# Fitting an antibody to an acidic helical surface

A lone tyrosine, the only aromatic residue in the site, lies among leucines and acidic side chains on a mostly helical face of the Fe-S metabolism associated domain-containing protein from Marispirochaeta. This protein is the target, and the binder is an antibody Fv.

Target sequence: MCVRISDLREDLNLLSSWEERFEYVIDLGKDLPAFPENRKTEEYRVRGCMSRVWVYPRWEETDNTRVFRLLVESDSAIVKGLAAVLVMRYDGVPEADLPEDSSDGLFSELGFAEHISPSRRNGLAALEGRIRSFIDG

Starting Fv: VH: EVQLVQSGAEVKKPGESLKISCKGSGYPFSHSSIGWVRQMPGKGLEWMGIILPRLLVARYSPSFQGQVTISADKSITTAYLQWSSLKASDTAMYYCARNSDESRAIYGYWGQGTLVTVSS VL: DIVMTQTPLSSPVTLGQPASISCRSSQSVVDSYGNTYLSWLQQRPGQPPRLLIYKASNRFSGVPDRFSGSGAGTDFTLKISRVEAEDVGVYYCMQSLNGISTFGGGTKVEIK

Structure prediction before any mutation:
């Protein structure tokens, strides 16, 4: 899947309602690669989310660097769709180019911040925190 | 090898309906918006509207709102421009165009055009 | 609607000489992140439009480097450093802020 953040911004600008913007994001979640069933375990589960969320971060080695890889799964279509935005930020990115700032600014920029419940915002922050802990550790 | 292939020229009478098509190939159809542009004989370009195929949501220029319908069928990677009742003033060349995925260039690819002639 | 005003209406040019086309928008075409949604199109006689420049200054794939775009905010310029016979046609600026596009009136470039 080669949807970039700039593509997301431009498509969302065509959408007049927050309902349409969430439909767009839910559809992005459907495009995510399948999550391995054998990794849907407590080891990969993200704490602090109301929905069940799993994350499988890993490094992929290349000749001169390593590239971050990320799979995410959730039993909530909305949470999975919002997590797809995080996948866009992190998956396939060489270590030197990984984001160093939180995605809160991005979700505000995309118009989601005022329409995501506090519990979902906290869940997304927990998910990103888990991703950062793996990258930094 | 991205291509936008439009339906052939049309000769119609006022009051008739018409649906012209723009078939996309060589790219993931749902990933790019498709715009429609009118060019009346000897005149400049006029933006008519755009469709986001992922959600099938269309937006229109104020000049064309209520005058045409823009739609798409994802299963055959085709966008449409449709009139319920043509007028002689609808005589024009109609182009479809799409954004480039790689460079995010707005309307980086254009169809060949469909000439619509409306005369009694 | 954002109105795009092009000047000149017609630009007769001697082969090998430069050409310059101006475009002014009625309001800013820059988003809150600094992205400028200004494009330049070329339409050769009898052909569909062709993208030359996007986001004010970026040449699209396959466009010769004699074409360059510049400008910011509301005032934009397309330059052709040395006009060739194949450059004859009509040039349009186009703004696309928030996915809603409008075209300038066009500038005809012709060889005198």
């Amino acid at each position: 899947m080669c949807v970039r953040i700039s593509d997301l911004r431009e498509d969302l600008n065509l959408l007049s309602s927050w309902e349409e913007r969430f439909e767009y994001v839910i559809d992005l979640g459907k495009d995510l690669p399948a999550f391995p069933e054998n990794r849907k375990t407590e080891e990969y589960r993200v704490r602090g989310c109301m929905s069940r969320v799993w994350v499988y971060p890993r490094w992929e080695e290349t000749d001169n660097t390593r590239v971050f890889r990320l799979l995410v799964e959730s039993d909530s279509a909305i949470v999975k769709g919002l997590a797809a935005v995080l996948v866009m930020r992190y998956d396939g990115v060489p270590e030197a180019d990984l984001p160093e700032d939180s995605s809160d600014g991005l979700f505000s920029e995309l118009g989601f911040a005022e329409h995501i419940s506090p519990s979902r915002r906290n869940g997304l922050a927990a998910l990103e925190g888990r991703i950062r802990s793996f990258i930094d550790g | 090898e991205v291509q936008l292939v439009q339906s052939g020229a049309e000769v119609k009478k006022p009051g008739e309906s018409l649906k012209i098509s723009c078939k996309g190939s060589g790219y993931p159809f749902s990933h790019s918006s498709i715009g429609w542009v009118r060019q009346m004989p000897g005149k400049g370009l006029e933006w008519m509207g755009i469709i986001l195929p992922r959600l099938l949501v269309a937006r229109y220029s104020p000049s064309f709102q209520g005058q045409v319908t823009i739609s798409a069928d994802k299963s055959i990677t085709t966008a449409y421009l449709q009139w319920s009742s043509l007028k002689a003033s609808d005589t024009a060349m109609y182009y479809c165009a799409r954004n480039s995925d790689e460079s995010r260039a707005i309307y980086g690819y254009w169809g060949q055009g469909t000439l619509v002639t409306v005369s009694s | 609607d954002i109105v795009m005003t092009q000047t000149p209406l017609s630009s007769p040019v001697t082969l090998g000489q430069p050409a310059s086309i101006s475009c002014r928008s009625s309001q800013s075409v820059v988003d809150s992140y600094g992205n400028t949604y200004l494009s330049w199109l070329q339409q050769r006689p009898g052909q569909p439009p062709r993208l030359l420049i996007y986001k004010a200054s970026n040449r699209f794939s396959g466009v010769p480097d004699r074409f360059s775009g510049s400008g910011a905010g509301t005032d934009f310029t397309l330059k052709i450093s040395r006009v060739e016979a194949e450059d004859v046609g009509v040039y349009y600026c186009m703004q696309s802020l928030n996915g809603i596009s409008t075209f300038g009136g066009g500038t005809k470039v012709e060889i005198k």

Every structure here is computed, and every verdict on binding is a prediction from a modeled interface, not a measurement.

Binder residues carry HC for the heavy chain or LC for the light chain, and residues without a prefix belong to the target. Numbering is sequential along each chain and follows no antibody scheme. Each step is compared with the baseline, the best design up to that point.

## 1. HC L55I and HC S103I

The prediction flags HC L55I with HC S103I as a possible affinity gain. In CDR-H2, HC Leu55 rests against Leu15, Glu23 and Tyr24. Isoleucine keeps these partners and adds Glu20, so its earlier branch may fit the surface better. Nearby, HC Leu52 gains Leu14 and HC Arg54 gains Leu28. HC position 103, in CDR-H3, makes no lasting contact in either form. This step alone cannot divide the credit, and both swaps enter the baseline.

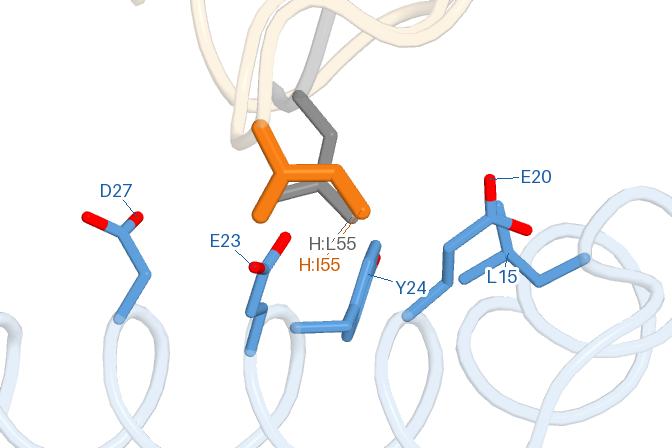
HC L55I, with the old side chain in gray, the new one in orange, and target residues Leu15, Glu20, Glu23, Tyr24 and Asp27 in blue. Here and below, any dashes link polar atoms that lie close in one sampled model; only those that persist from model to model count as bonds in the text.

## 2. HC I55V and LC Y33D

The variant with HC I55V and LC Y33D is predicted to be a worse binder than the baseline. Valine, one carbon smaller, loses Leu15 and Glu20. In CDR-L1, LC Tyr33 lies against Arg9 and hydrogen-bonds to Glu109, whereas aspartate keeps only Arg9. The bond from LC Tyr37 to Glu10 also disappears. Either swap could be responsible, and neither is kept.

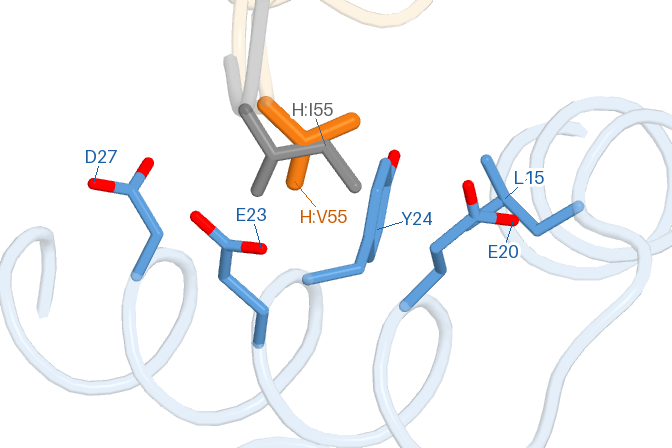
HC I55V beside Leu15, Glu20, Glu23 and Tyr24.

## 3. HC D101N and LC Y33T

Modeled against the target, HC D101N with LC Y33T gives essentially no change in affinity. In CDR-H3, HC Asp101 only grazes Asp7, while the asparagine uses its backbone to hydrogen-bond to Arg4. LC Thr33 gives up the tyrosine's contacts with Arg9 and Glu109. The effects may cancel, or both may be small. The baseline stands.

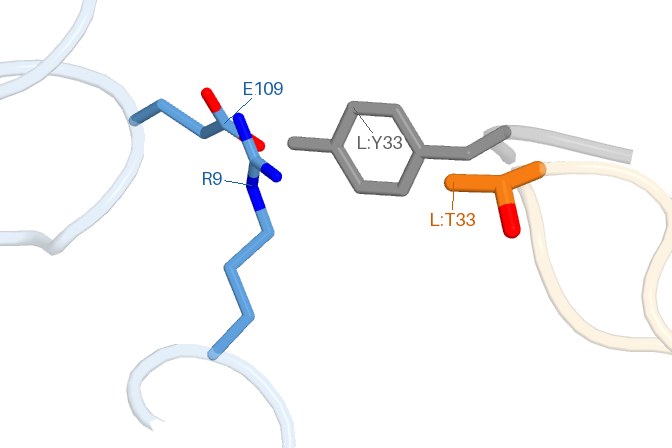
LC Y33T with Arg9 and Glu109.

## 4. HC L52K and LC Y37H

With HC L52K and LC Y37H, the Fv is expected to bind far more loosely. HC Leu52 of CDR-H2 nestles among Asp11, Leu14, Leu15 and Tyr24, and LC Tyr37 of CDR-L1 hydrogen-bonds to Glu10. The variant cannot be placed reliably, so its contacts are unknown. Burying a charge among leucines is plausibly costly, and histidine may fall short of Glu10. Both swaps are dropped.

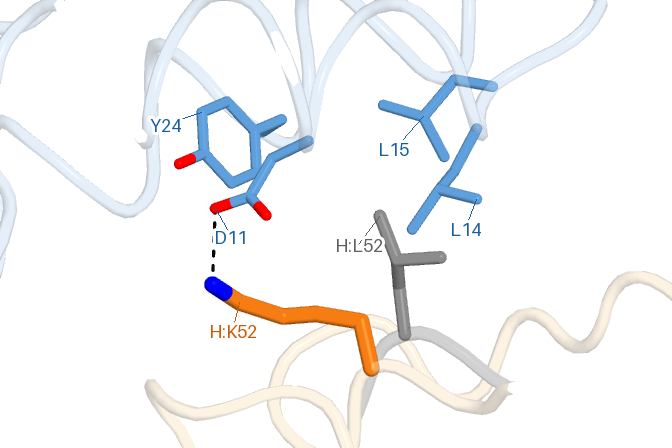
HC L52K with Asp11, Leu14, Leu15 and Tyr24.

## 5. LC N98I and LC G99T

LC N98I with LC G99T is flagged as a possible loss of predicted affinity. In CDR-L3, LC Asn98 brushes Asn13 and Leu14, and LC Gly99 brushes Leu14. The isoleucine finds no stable partner, while the threonine meets Leu14 and bonds to the backbone of Asn13. These contacts do not explain the loss, and the pair is set aside.

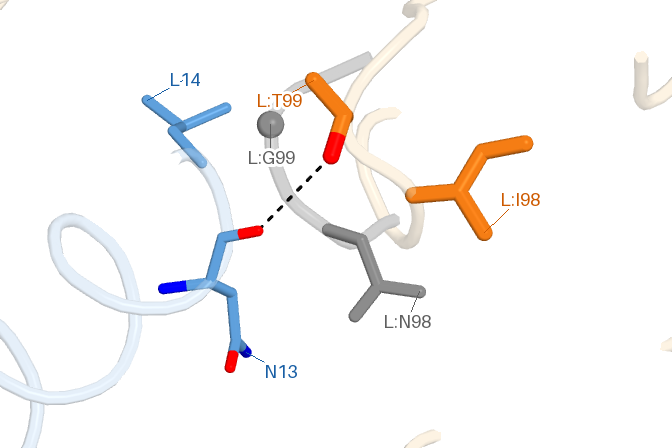
LC N98I and LC G99T near Asn13 and Leu14.

## 6. HC I55L

The HC I55L variant is predicted to be a far worse binder than the baseline. Leucine retains Leu15, Glu23 and Tyr24 but releases Glu20. HC Leu52 also loses Leu14, and HC His31 loses a hydrogen bond to Asp31. This reversal isolates one swap from step 1. Because the two side chains are isomers, the difference points to shape rather than size. Isoleucine stays.

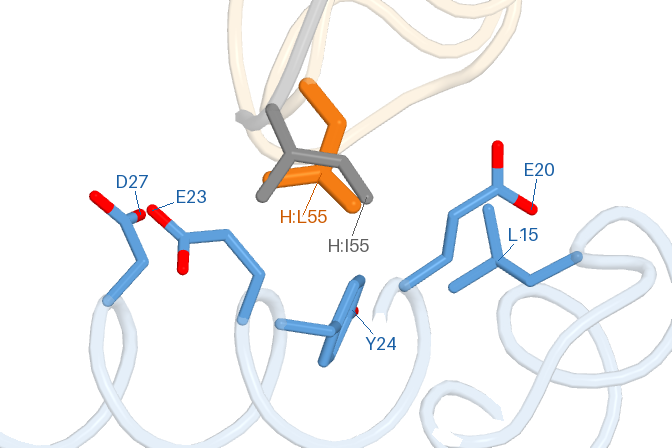
HC I55L beside Leu15, Glu20, Glu23 and Tyr24.

## 7. HC P28I and HC I103S

Assessed against the target, HC P28I with HC I103S gives a computed gain in affinity. Neither HC position 28, in CDR-H1, nor HC position 103 holds a steady contact before or after, and HC Arg59 loses a hydrogen bond to Ser16. The contacts offer no explanation, though altered loop flexibility is conceivable. Both swaps are carried forward, which restores the starting serine.

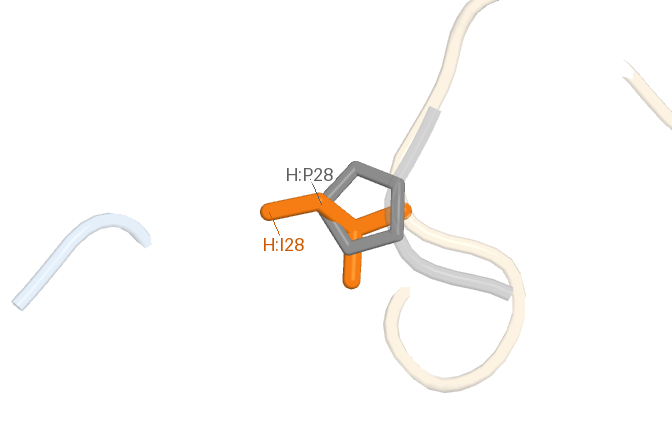
HC P28I, with no target residue close enough to be drawn.

## 8. HC I55R

With HC I55R, the Fv is expected to bind far more loosely. Arginine forms salt bridges with Glu23 and Asp27 but abandons Leu15 and Glu20. Meanwhile, the bridges from HC Arg54 to Asp27 and from HC Arg59 to Glu20 break. Even on an acidic surface, a new positive charge can apparently cost more in packing and displaced neighbors than it earns. The baseline is unchanged.

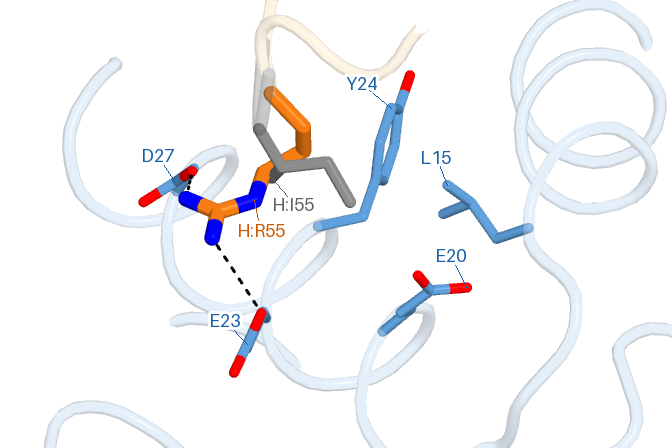
HC I55R among Leu15, Glu20, Glu23, Tyr24 and Asp27.

## 9. HC R104K and LC Y33M

The prediction flags HC R104K with LC Y33M as a possible affinity loss. HC Arg104 of CDR-H3 forms salt bridges with Asp7, Glu10 and Asp11. Lysine, despite its matching charge, instead lies against Arg4 and bonds to Ser6. LC Met33 only skims Arg9 and Glu109, lacking the tyrosine's hydrogen bond, and LC Lys55 loses its bridge to Glu10. The cost cannot be assigned to one swap, and neither is kept.

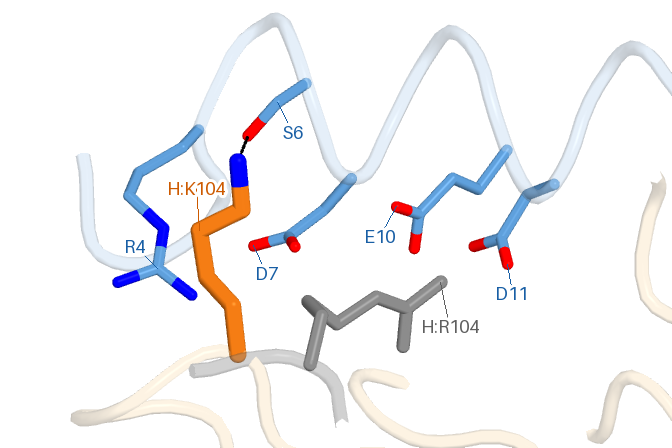
HC R104K with Arg4, Ser6, Asp7, Glu10 and Asp11.

## 10. HC R104H

The HC R104H variant is predicted to be about as good a binder as the baseline. Histidine trades the arginine's salt bridges for hydrogen bonds to Arg4, Ser6 and Asp7. Those bridges therefore seem replaceable by other polar contacts, which cautions against blaming step 9 on their loss alone. Arginine remains.

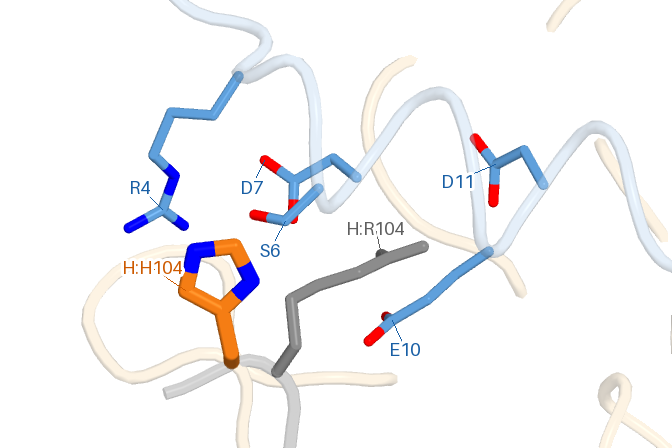
HC R104H with Arg4, Ser6, Asp7, Glu10 and Asp11.

## 11. HC H31K and LC N98Q

Modeled against the target, HC H31K with LC N98Q leaves affinity about the same. HC His31 of CDR-H1 leans on Val3, whereas lysine scarcely reaches Cys2. LC Gln98 brushes Asn13 and Leu14 just as the asparagine does. These peripheral contacts appear to tolerate change, and the baseline stands.

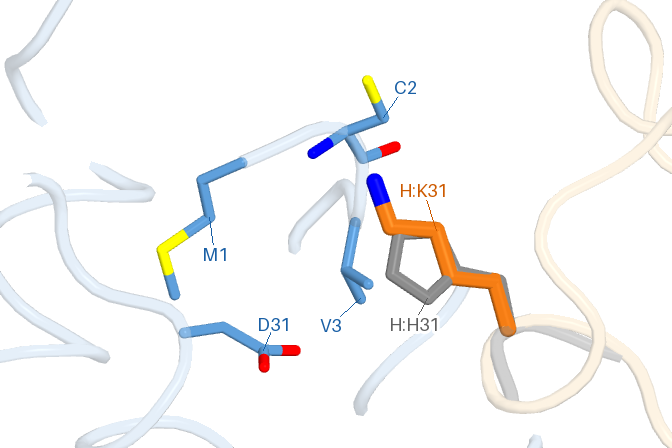
HC H31K near Met1, Cys2, Val3 and Asp31.

## 12. HC I55L and HC R104Y

With HC I55L and HC R104Y, the Fv is expected to bind more loosely. Leucine again loses Glu20. The tyrosine touches Ser6 and bonds to Arg9 in place of the arginine's salt bridges. Elsewhere, HC Ser103 gains a bond to Ser6 and LC Lys55 loses Glu10. Step 6 makes leucine a likely contributor, but the tyrosine's own effect is unresolved. Both swaps are dropped.

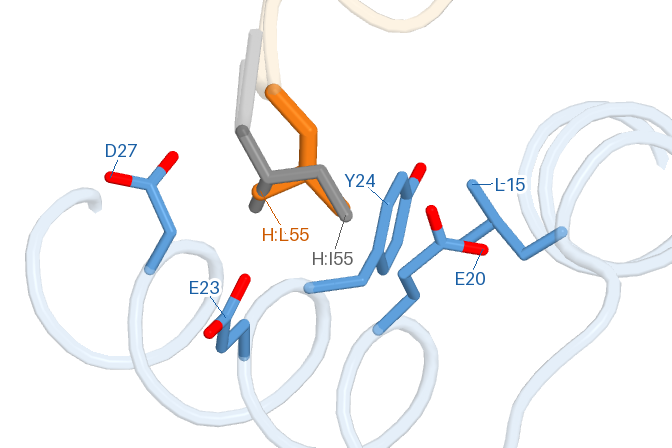
HC I55L with Leu15, Glu20, Glu23, Tyr24 and Asp27.

## 13. HC A105Y

HC A105Y is flagged as a large gain in predicted affinity. HC Ala105 of CDR-H3 has no lasting contact with the target. Tyrosine lies against Glu10 and Leu14 and hydrogen-bonds to Asn13 and the backbone of Glu10.

Glu10 also changes partners, losing salt bridges to HC Arg104 and LC Lys55 while gaining hydrogen bonds from HC Ser103 and the backbone of HC Arg104. A larger polar side chain seems to engage surface that alanine cannot reach. The swap joins the baseline.

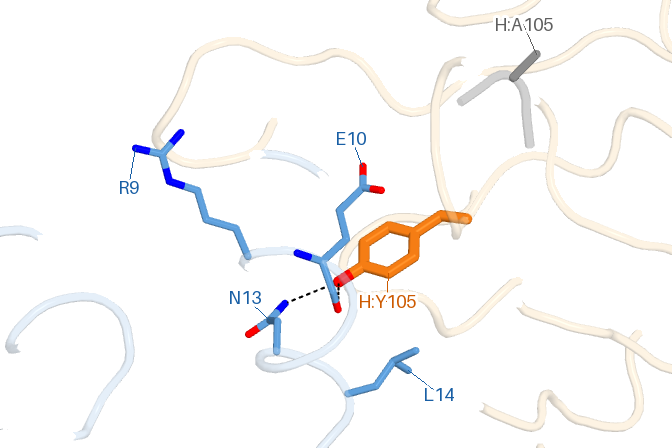
HC A105Y with Arg9, Glu10, Asn13 and Leu14, the old binder laid onto the new pose.

## 14. HC I55D and HC E102W

The variant with HC I55D and HC E102W is predicted to be a far worse binder than the baseline. No dependable arrangement of the complex emerges. Aspartate would replace the isoleucine's nonpolar packing with a negative charge near Glu20 and Glu23, a likely source of repulsion. HC Glu102 of CDR-H3 only grazes Arg4, but a bulky tryptophan could disturb the loop. Neither swap is kept.

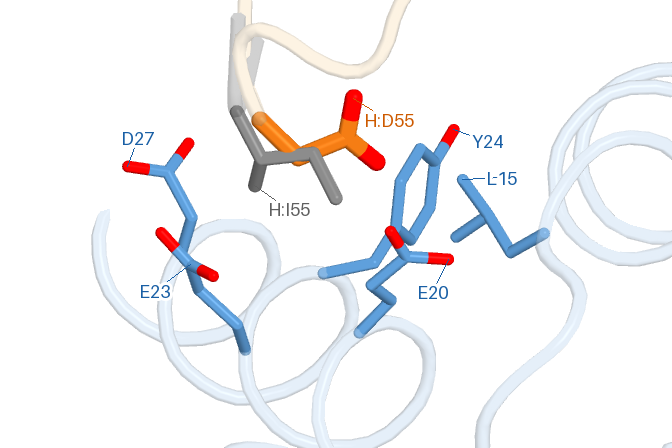
HC I55D with Leu15, Glu20, Glu23 and Tyr24, the variant laid onto the earlier design's pose.

## 15. HC R54K and HC I55Y

Assessed against the target, HC R54K with HC I55Y gives a large computed loss in affinity. HC Arg54 of CDR-H2 stretches along Tyr24, Asp27 and Leu28 and bridges to Asp27 and Asp31. Lysine keeps only the Asp31 bridge. HC Tyr55 meets Tyr24 and Asp27 but forfeits Leu15, Glu20 and Glu23, and HC His31 loses Val3 and Asp31. The missing guanidinium group and the oversized ring may both contribute. The baseline holds.

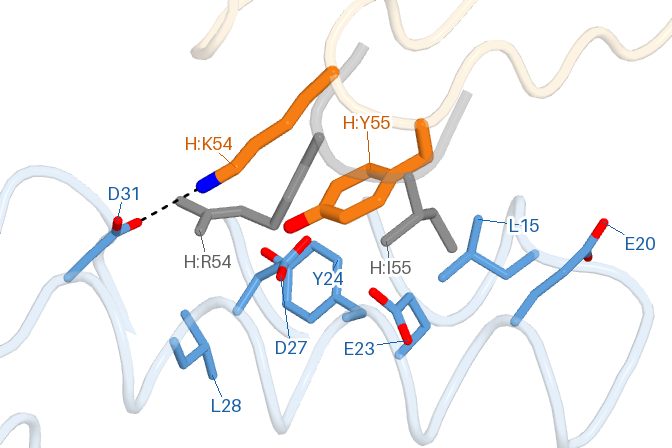
HC R54K and HC I55Y among Leu15, Glu20, Glu23, Tyr24, Asp27, Leu28 and Asp31.

## 16. HC Y105N

With HC Y105N, the Fv is expected to bind much like the baseline. Asparagine still rests on Glu10 but lacks the tyrosine's hydrogen bonds and its contact with Leu14. In possible compensation, HC Arg59 meets Leu14 and HC Arg104 bridges to Asp7. The aromatic ring thus seems dispensable, and reaching Glu10 may be what matters. Tyrosine is retained.

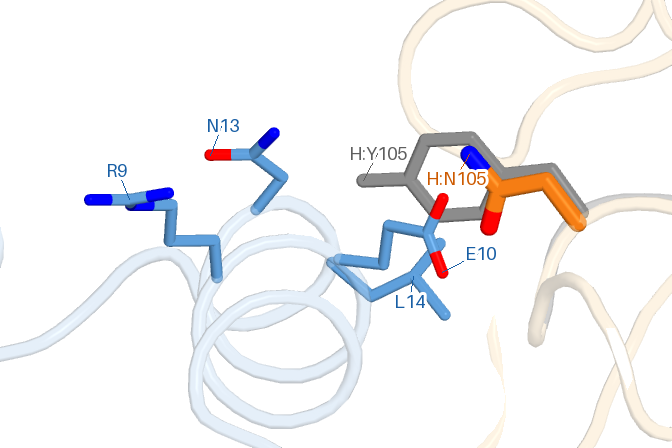
HC Y105N with Arg9, Glu10, Asn13 and Leu14.

## What the target asks of a binder

The best design overall is the baseline set in step 13. It differs from the start by HC P28I, HC L55I and HC A105Y, and it is predicted to bind far better, with a confidently modeled interface.

Final Fv: VH: EVQLVQSGAEVKKPGESLKISCKGSGYIFSHSSIGWVRQMPGKGLEWMGIILPRILVARYSPSFQGQVTISADKSITTAYLQWSSLKASDTAMYYCARNSDESRYIYGYWGQGTLVTVSS VL: DIVMTQTPLSSPVTLGQPASISCRSSQSVVDSYGNTYLSWLQQRPGQPPRLLIYKASNRFSGVPDRFSGSGAGTDFTLKISRVEAEDVGVYYCMQSLNGISTFGGGTKVEIK

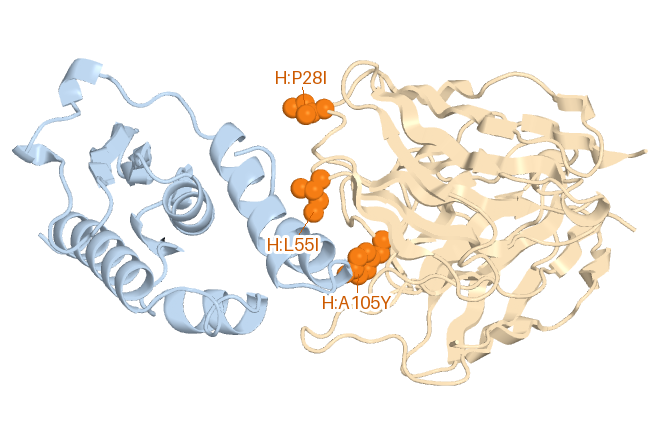
The whole final complex, with the target in pale blue, the binder in pale orange and the side chains that differ from the start as orange spheres.

The predictions favor a nonpolar CDR-H2 core, in which HC Ile50, HC Leu52, HC Ile55 and HC Val57 together cover Leu14, Leu15 and Tyr24. The clearest preference is for isoleucine at HC position 55, the only residue tried there that reaches Glu20. Around this core, the best model pairs HC Arg54 with Asp27 and Asp31, HC Arg59 with Glu20, and the framework residue HC Lys74 with Asp27.

In CDR-H3, they favor a side chain at HC position 105 that reaches Glu10, either tyrosine or asparagine, and a versatile hydrogen-bonding residue at HC position 104, either arginine or histidine. LC Tyr33 and LC Tyr37 add bonds to Glu109 and Glu10, although no step isolates their worth.

The predictions disfavor leucine and arginine at HC position 55. On the weaker evidence of paired swaps, they also disfavor valine, aspartate and tyrosine there, and lysine at HC positions 52, 54 and 104. On this acidic target, they favor positive charge around the rim of a closely fitted nonpolar center.